# Shaping a nanobody against a bacterial four helix bundle protein

Our target is a bacterial four helix bundle protein: MNFEHLDVWKRSVKLSCEIYKSTANLKDYGFRDQLTRSALSVPSNIAEGVCRESFKEKSRFIDIARASLGEARTQIYIGDEIGYLPKGISQVWVLETKELAAMLTSLKNRFDSA

Our starting nanobody, numbered sequentially along the chain, is: EVQLVESGGGLVQPGGSLRLSCAASGRDVDDLIMAWYRQAPGKGRELVAGITYLDFTLYADSVKGRFTISRDNAKNTLYLQMNSLRPEDTAVYYCAAVEGFEPGWVPGDPDDFDYWGQGTLVTVSS

Computed backbone of the complex, before any changes:
Amino acid sequence: MNFEHLDVWKRSVKLSCEIYKSTANLKDYGFRDQLTRSALSVPSNIAEGVCRESFKEKSRFIDIARASLGEARTQIYIGDEIGYLPKGISQVWVLETKELAAMLTSLKNRFDSA
Amino acid sequence: EVQLVESGGGLVQPGGSLRLSCAASGRDVDDLIMAWYRQAPGKGRELVAGITYLDFTLYADSVKGRFTISRDNAKNTLYLQMNSLRPEDTAVYYCAAVEGFEPGWVPGDPDDFDYWGQGTLVTVSS
């Protein structure tokens, strides 16, 4: 399986890149670093899971990617509330994290059934 | 330094379609956050659609499903495809851009955009 062809991987990369660009001017480096790291972990763990040999290990890394989405979504909610993130656009990101989580759940179920 | 020039406006019947263009110079469109605004007679400017660096989009509820914002990086141009046009879509349409988000930036606030075109008139009437 080539992870570069997975829509969930492509979209999570795009989201990570968007968050990096959108937080470049943020002066709270601690928050910026936490959010960008959480978002980056999503496509990283998807790729690592796909590259594992056993379906049990594949599923485990997909679960880690889902957890990273929850962490990123929480940080987006916080960033929106405290005025660090662009309102409206941050809500588009939140919706994207929810859709990505649903796609990862589907992928995990496929690996669990293998 | 960033200059924006809109085109493609005109008279169209209800139910019709138009595509607006916004040619940019001075910066690449994929380095900008861009939006389409519109201003009906006697009203303030309102956000129609926005697009971010990596093509995340947002739309006003009144146009969702009918309008599509997009861009062509090779032509350095932003587009607004307007379908199923209604008389209430009649307005001057403006292209707007900003280089980056600052803390406190609010989409839908025209003061948060730094660069504006001169506008193109869209009239929807029979």
């Amino acid at each position: 399986m080539n992870f570069e062809h997975l829509d969930v991987w492509k979209r999570s990369v795009k989201l990570s890149c968007e968050i990096y660009k959108s937080t470049a001017n943020l002066k709270d480096y601690g928050f910026r670093d936490q959010l960008t790291r959480s978002a980056l972990s999503v496509p990283s763990n998807i790729a690592e899971g796909v590259c594992r040999e056993s379906f049990k290990e594949k599923s485990r890394f997909i679960d880690i990617a889902r957890a990273s989405l929850g962490e990123a979504r929480t940080q987006i909610y916080i960033g929106d509330e405290i005025g660090y993130l662009p309102k409206g656009i941050s809500q588009v990101w939140v919706l994207e994290t929810k859709e990505l989580a649903a796609m990862l759940t589907s992928l995990k179920n496929r690996f669990d059934s293998a | 330094e960033v200059q924006l020039v809109e085109s493609g406006g005109g008279l169209v019947q209800p139910g019709g379609s138009l595509r607006l263009s916004c040619a940019a110079s001075g910066r690449d469109v994929d380095d900008l956050i861009m939006a389409w605004y519109r201003q009906a007679p006697g009203k303030g400017r309102e956000l129609v659609a926005g697009i971010t660096y990596l093509d995340f989009t947002l739309y006003a509820d009144s146009v969702k499903g009918r309008f599509t914002i997009s861009r062509d990086n090779a032509k350095n141009t932003l587009y607004l495809q307007m379908n199923s046009l209604r008389p209430e879509d009649t307005a001057v349409y403006y292209c707007a851009a900003v280089e980056g988000f600052e803390p406190g930036w609010v989409p839908g606030d025209p003061d948060d955009f730094d660069y504006w075109g001169q506008g193109t008139l869209v009239t929807v009437s029979s």

Every structure and outcome we discuss comes from computation, so the rankings reflect predictions rather than measured affinities.

## The CDR loops and the helix leading to target N25

We begin with E102D in the nanobody's CDR3, where the glutamate makes a hydrogen bond to target N25. The variant ranks far lower than the starting design, which remains our reference, the best design so far. No reliable binding pose emerges. Aspartate keeps the charge but is a carbon shorter, so reach or loop shape may matter more here than charge alone.

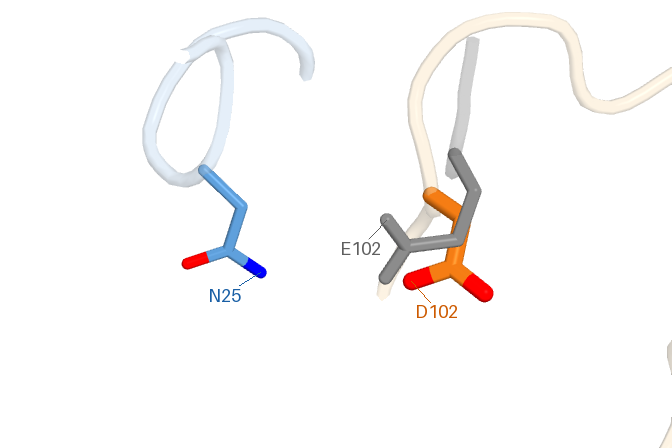
E102D is shown beside target N25, with the old side chain in gray, the new one in orange and the target in blue. The close-ups each come from a single predicted structure, whose polar contacts are dashed; the description keeps to bonds found in a majority of the models.

Over in CDR2, we try L54R. The leucine rests against target K14, C17 and E18, and its backbone hydrogen-bonds to K14 and E18. This replacement is computed to be strongly unfavorable, and the nanobody cannot be placed with confidence. Plausibly, a positive charge is unwelcome so close to the target's K14 and K21.

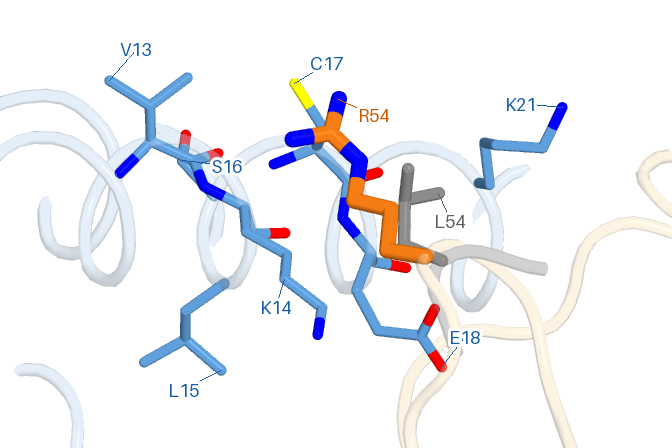
L54R is laid onto the reference pose, near target K14, C17, E18 and K21.

With E102P we return to the glutamate that bonds to target N25. The design ranks far below the reference, with no dependable pose. Proline cannot make that side-chain hydrogen bond, and it also restricts the backbone. Either effect could contribute.

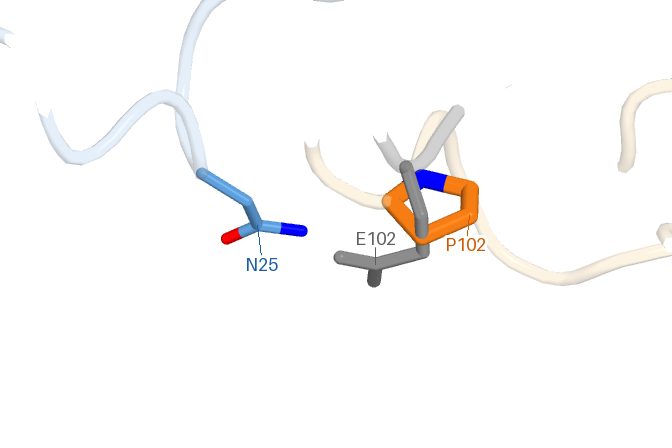
E102P is shown with target N25.

Now take L58Y+F101Y. Binder L58 touches target I89, while binder F101 lies against target S22, P86 and I89 and makes a backbone hydrogen bond to N25. Together the replacements are computed to be highly unfavorable, and the geometry of the complex is uncertain. Added bulk or hydroxyl groups around the nonpolar I89 may be the trouble, but we cannot separate the two tyrosines.

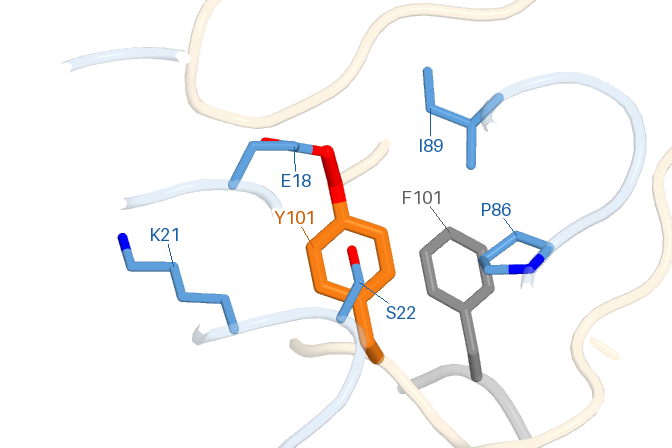
F101Y appears among target E18, K21, S22, P86 and I89.

The next step is D30N+P103L. In CDR1, D30 just grazes target K21, and in CDR3, P103 brushes target L26 and G83. This pair ranks much lower and yields no trustworthy pose. Such light contacts do not explain the drop, though the lost charge or a change in loop shape might.

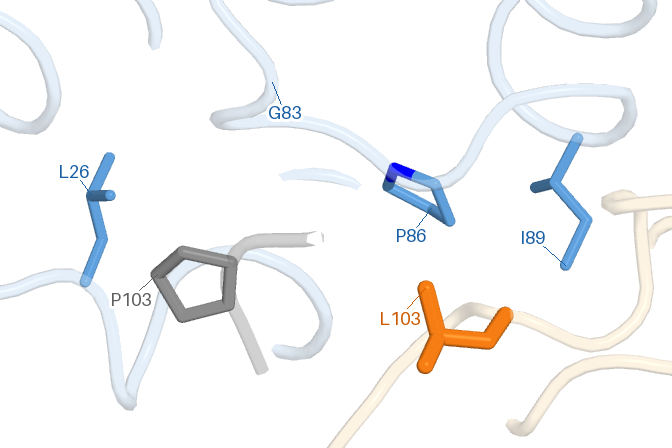
P103L is overlaid on the reference pose, with target L26, G83, P86 and I89.

What about F56K? This CDR2 ring spreads across target K14, L15 and E18 on one helix and V92, W93 and E96 on another. The lysine variant ranks far lower, so the starting design is still our reference. We have no convincing pose to inspect, but a thin, charged side chain probably cannot cover the surface that a broad hydrophobic ring does, even with glutamates nearby.

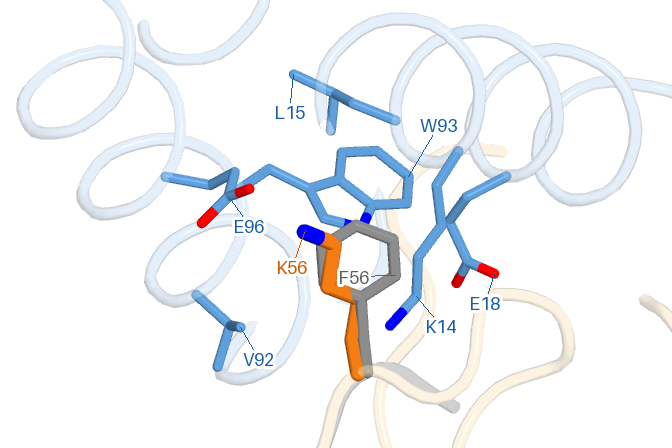
F56K is placed on the reference pose among target K14, L15, E18, V92, W93 and E96.

## Around target P86 and the neighboring helix

We turn to V29I+W105F. Binder V29, in CDR1, has no persistent contact with the target, and W105, in CDR3, leans on target P86 and I89. The pair ranks higher, and we carry both replacements forward in the reference. F105 keeps the contact with P86 and forms a backbone-to-backbone hydrogen bond with target K87, while binder P107 now reaches I89. The smaller ring may let CDR3 settle closer to the target loop, although an indirect contribution from V29I remains possible.

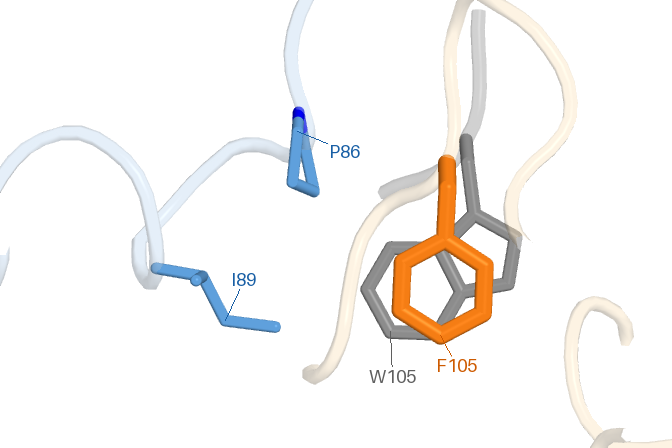
W105F is shown against target P86 and I89.

From there we make E102L+F105V. By now binder E102 only skims target N25, while binder F105 has its contact with target P86 and its backbone bond to K87. The result is computed to be very unfavorable, without a well-defined pose. A short, branched valine may cover P86 poorly, but losing the glutamate could matter just as much.

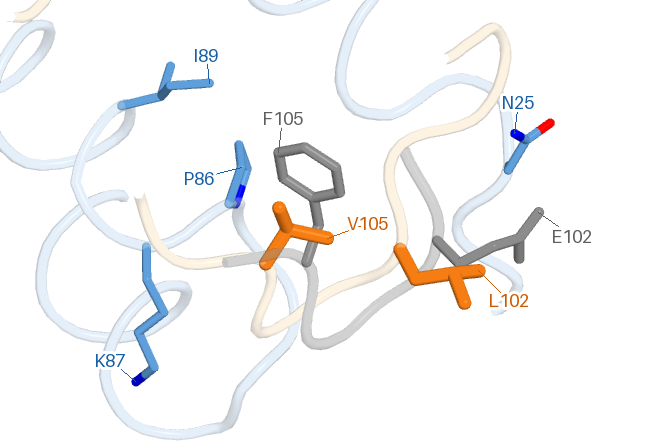
E102L+F105V is laid onto the reference pose, with target N25, P86, K87 and I89.

Consider F101Q+G104D. The binder's F101 meets target S22, P86 and I89 and bonds through its backbone to N25, and the binder's G104 shares a main-chain hydrogen bond with target G83. This variant ranks far lower, and its placement is unresolved. Glutamine gives up a hydrophobic ring, and aspartate adds a charged side chain where the loop may need glycine's freedom to turn. Either might disturb the fit.

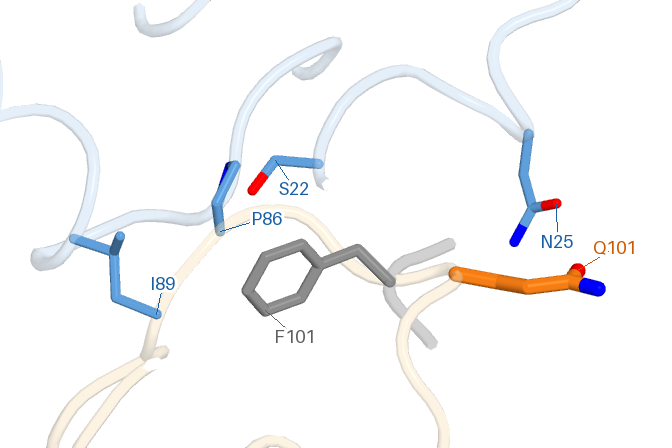
F101Q is superimposed on the reference pose, beside target S22, N25, P86 and I89.

L54V+F105Y involves both CDR2 and CDR3. In the reference, L54 touches target C17 and E18, with a backbone bond to E18, and F105 sits on target P86, with a backbone bond to K87. The combination is computed to be strongly unfavorable, and no credible pose results. Valine may have too little reach, or the tyrosine hydroxyl may lack a partner.

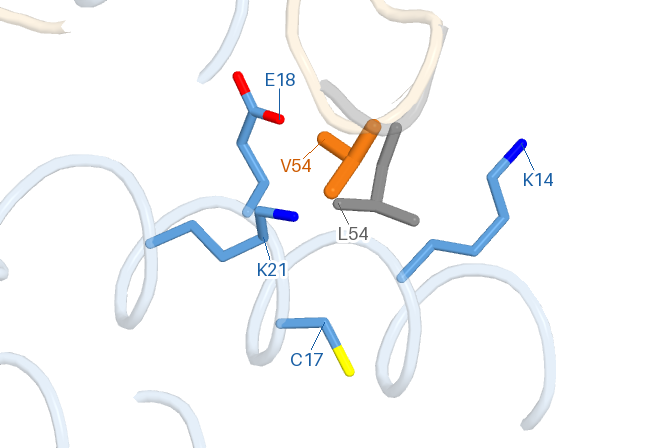
L54V is set on the reference pose near target K14, C17, E18 and K21.

Next comes Y53F+E102R. Binder Y53 lies along target K21, and binder E102 has its glancing contact with target N25. The pair ranks far beneath the reference, again without a pose we can trust. Reversing the charge at 102 is a reasonable suspect near a target surface with several lysines, but the ring at 53 loses its hydroxyl in the same step.

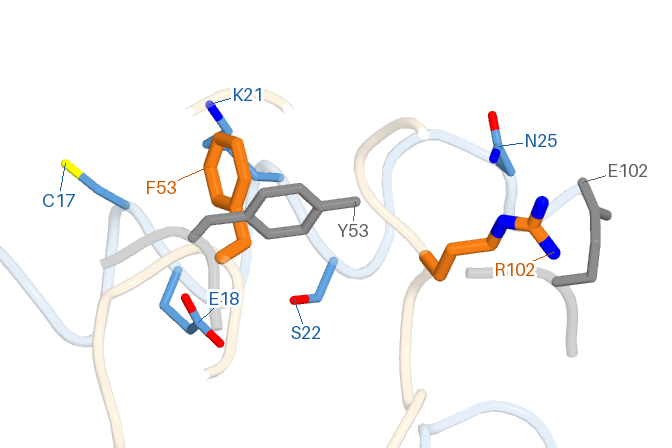
Y53F+E102R is overlaid on the reference pose, with target C17, E18, K21, S22 and N25.

Y53F+E102P changes the same residues, the tyrosine against target K21 and the glutamate beside target N25. It ranks lower, and the reference stands. F53 still touches K21, but P102 makes no lasting contact. Elsewhere, the salt bridge from binder D31 to K21 disappears, as do the backbone bonds from binder L54 to target E18 and from binder F101 to N25. Proline may shift the loop and unsettle its neighbors. Since Y53F is common to this step and the previous one, we can say that arginine fares worse than proline at 102 in this setting.

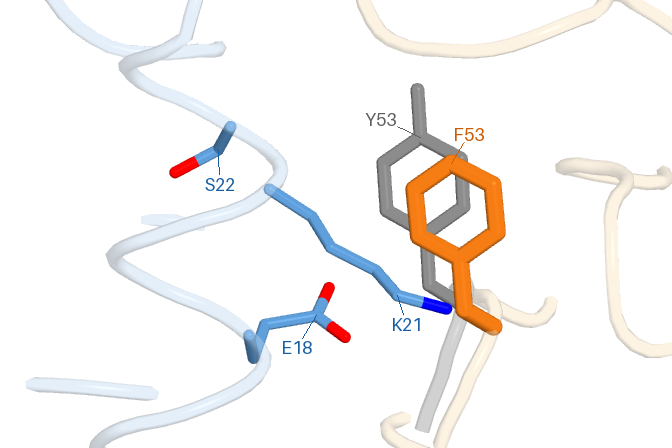
Y53F appears with target E18, K21 and S22.

## The far side of CDR3

Further along the loop we try P107I, replacing a proline that contacts target K87 and I89. This single replacement ranks far higher and becomes part of the reference. I107 nestles against target G88 and I89 and makes a main-chain hydrogen bond with K87. Notice the chemistry: proline has no backbone NH to donate, whereas isoleucine offers one along with a hydrophobic side chain. That probably explains the gain, which comes even though binder F56 loses touch with target W93, and binder L58 with target I89.

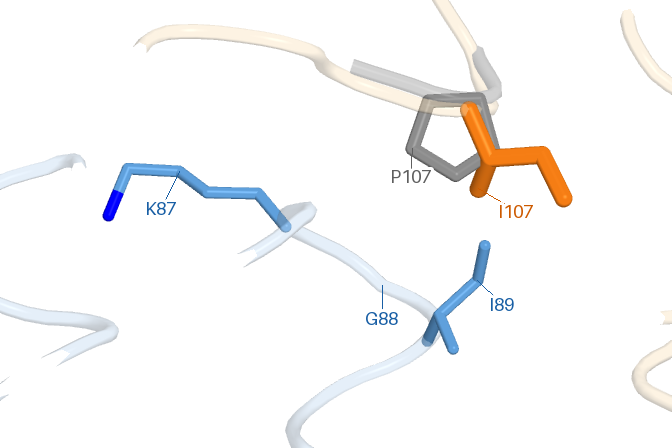
P107I is shown alongside target K87, G88 and I89.

P110A replaces another CDR3 proline, one with no consistent target contact. It ranks about the same, so we keep the reference as it is. The alanine does not engage the target either, which suggests that this position has little influence on the interface.

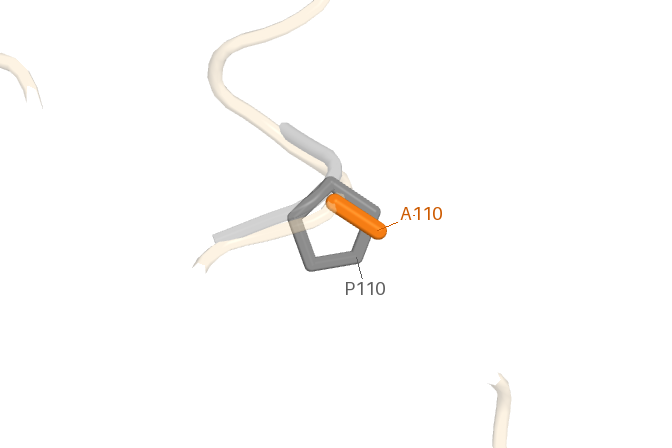
P110A is shown with no target residue close enough to draw.

Now we make F105G+F113Y. Binder F105 covers target P86 and bonds to the K87 backbone, while binder F113 has no regular partner on the target. This step is computed to be highly unfavorable. G105 only grazes target L85, P86 and K87, and Y113 stays unengaged. Binder P103 picks up target L26, but binder F101 loses target S22, and binder I107 loses its backbone bond to K87. Removing the ring at 105 likely loosens this whole stretch, although the pair does not isolate that effect.

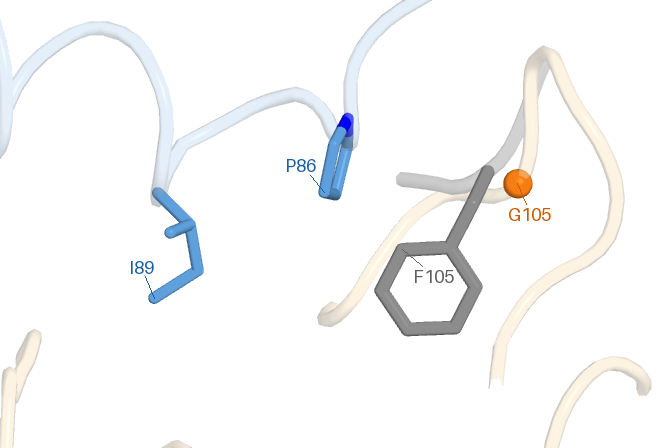
F105G is shown with target P86 and I89.

## CDR2 and CDR3 around target K21

We move to L54Y+F101Y. In the current reference, L54 contacts target K14, C17 and E18, with a backbone bond to E18, and F101 contacts target S22 and P86. The pair is computed to be favorable, and both tyrosines enter the reference. Y54 keeps C17, E18 and the backbone bond, and exchanges K14 for K21. Y101 adds contact with target I89 and a backbone bond to N25, while binder T52 stops packing against E18. The rings may fill this surface more fully, though neither earns the credit alone. Remember that F101Y ranks far lower when paired with L58Y in the starting design, so its partner or its background seems to matter.

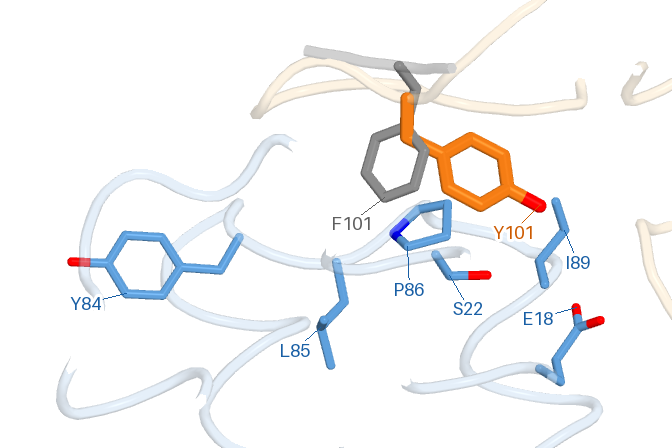
F101Y is shown among target E18, S22, Y84, L85, P86 and I89.

In Y101R+F105L we replace two CDR3 rings that meet target P86. Y101 also touches target S22 and I89 and has a backbone bond to N25, and F105 has its backbone bond to target K87. The variant ranks lower than the reference. L105 preserves the phenylalanine's contacts, but R101 leaves the tyrosine's site and lies against N25, with its charge near target K21. Binder I107 loses its bond to K87, binder L58 shifts from target G88 to I89, and binder P103 gains target L26. Lost packing and charge repulsion at 101 look the likelier causes, though the leucine may contribute.

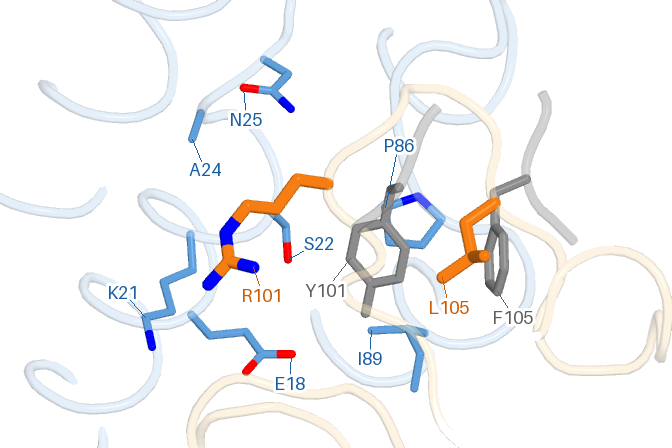
Y101R+F105L appears with target residues including K21, S22, N25, P86 and I89.

Back in CDR2, we try Y54R+L58F. Binder Y54 lies against target C17, E18 and K21, with its backbone bond to E18, and binder L58 touches target G88. This design ranks far lower, and neither replacement is kept. R54 retains the backbone bond and contacts K14, C17 and E18, but brings a positive charge close to K21. F58 makes only faint contact with target V92. Repulsion would fit what we see with L54R alone, and the lost G88 contact may add to the cost.

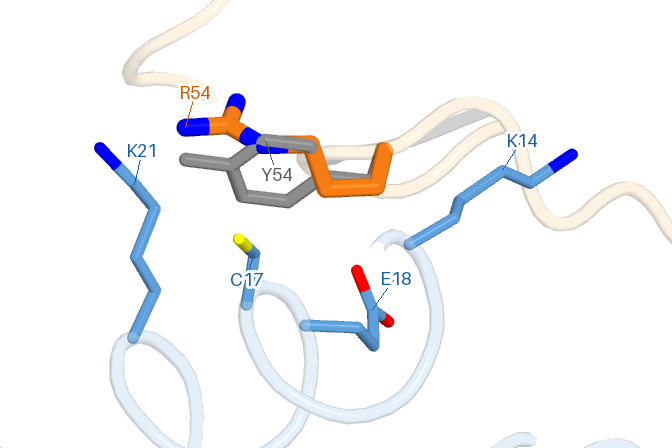
Y54R is shown near target K14, C17, E18 and K21.

## The interface as a whole

The best design overall carries V29I+L54Y+F101Y+W105F+P107I. It ranks far higher than the starting nanobody, and its interface is predicted with confidence.

Its sequence is: EVQLVESGGGLVQPGGSLRLSCAASGRDIDDLIMAWYRQAPGKGRELVAGITYYDFTLYADSVKGRFTISRDNAKNTLYLQMNSLRPEDTAVYYCAAVEGYEPGFVIGDPDDFDYWGQGTLVTVSS

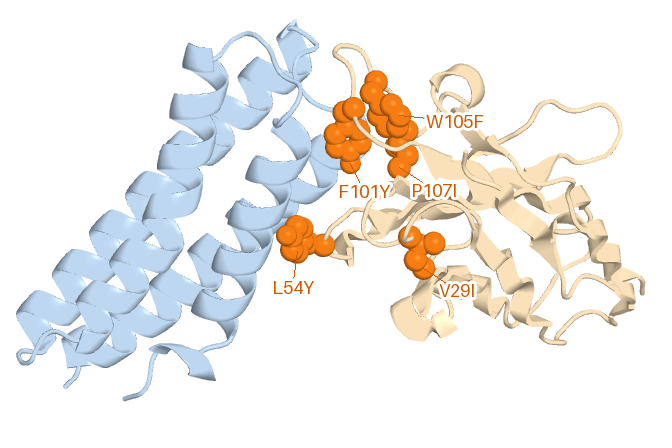
The whole final complex is shown with the target in pale blue, the binder in pale orange and the side chains that differ from the start as orange spheres.

So what does this target want from a binder? Along the target's stretch from G83 to I89, the predictions favor backbone hydrogen bonds supported by hydrophobic packing. Binder G104 pairs with target G83, and binder F105 and I107 both pair with target K87. The clearest single lesson is at 107, where isoleucine, nonpolar and with a free backbone NH, is much preferred to proline. At 101 and 105, the top designs place aromatic rings against target P86, with tyrosine and phenylalanine, respectively, in the best one.

On the target's helices, the predictions favor aromatic side chains at binder positions 53, 54 and 56, with F56 spanning two helices. Polar contacts accompany them: binder D31 forms a salt bridge with target K21, and binder T52 hydrogen-bonds to target E18.

The predictions disfavor positive charge at binder positions 54 and 56, and probably at 101. They also favor keeping E102, since every variant that replaces it ranks lower, although its faint contact in the later designs does not explain why. Small side chains at 105, aromatic rings at 58, and replacements of D30, P103 or G104 also look best avoided, but those warnings are less certain because they rest on paired replacements.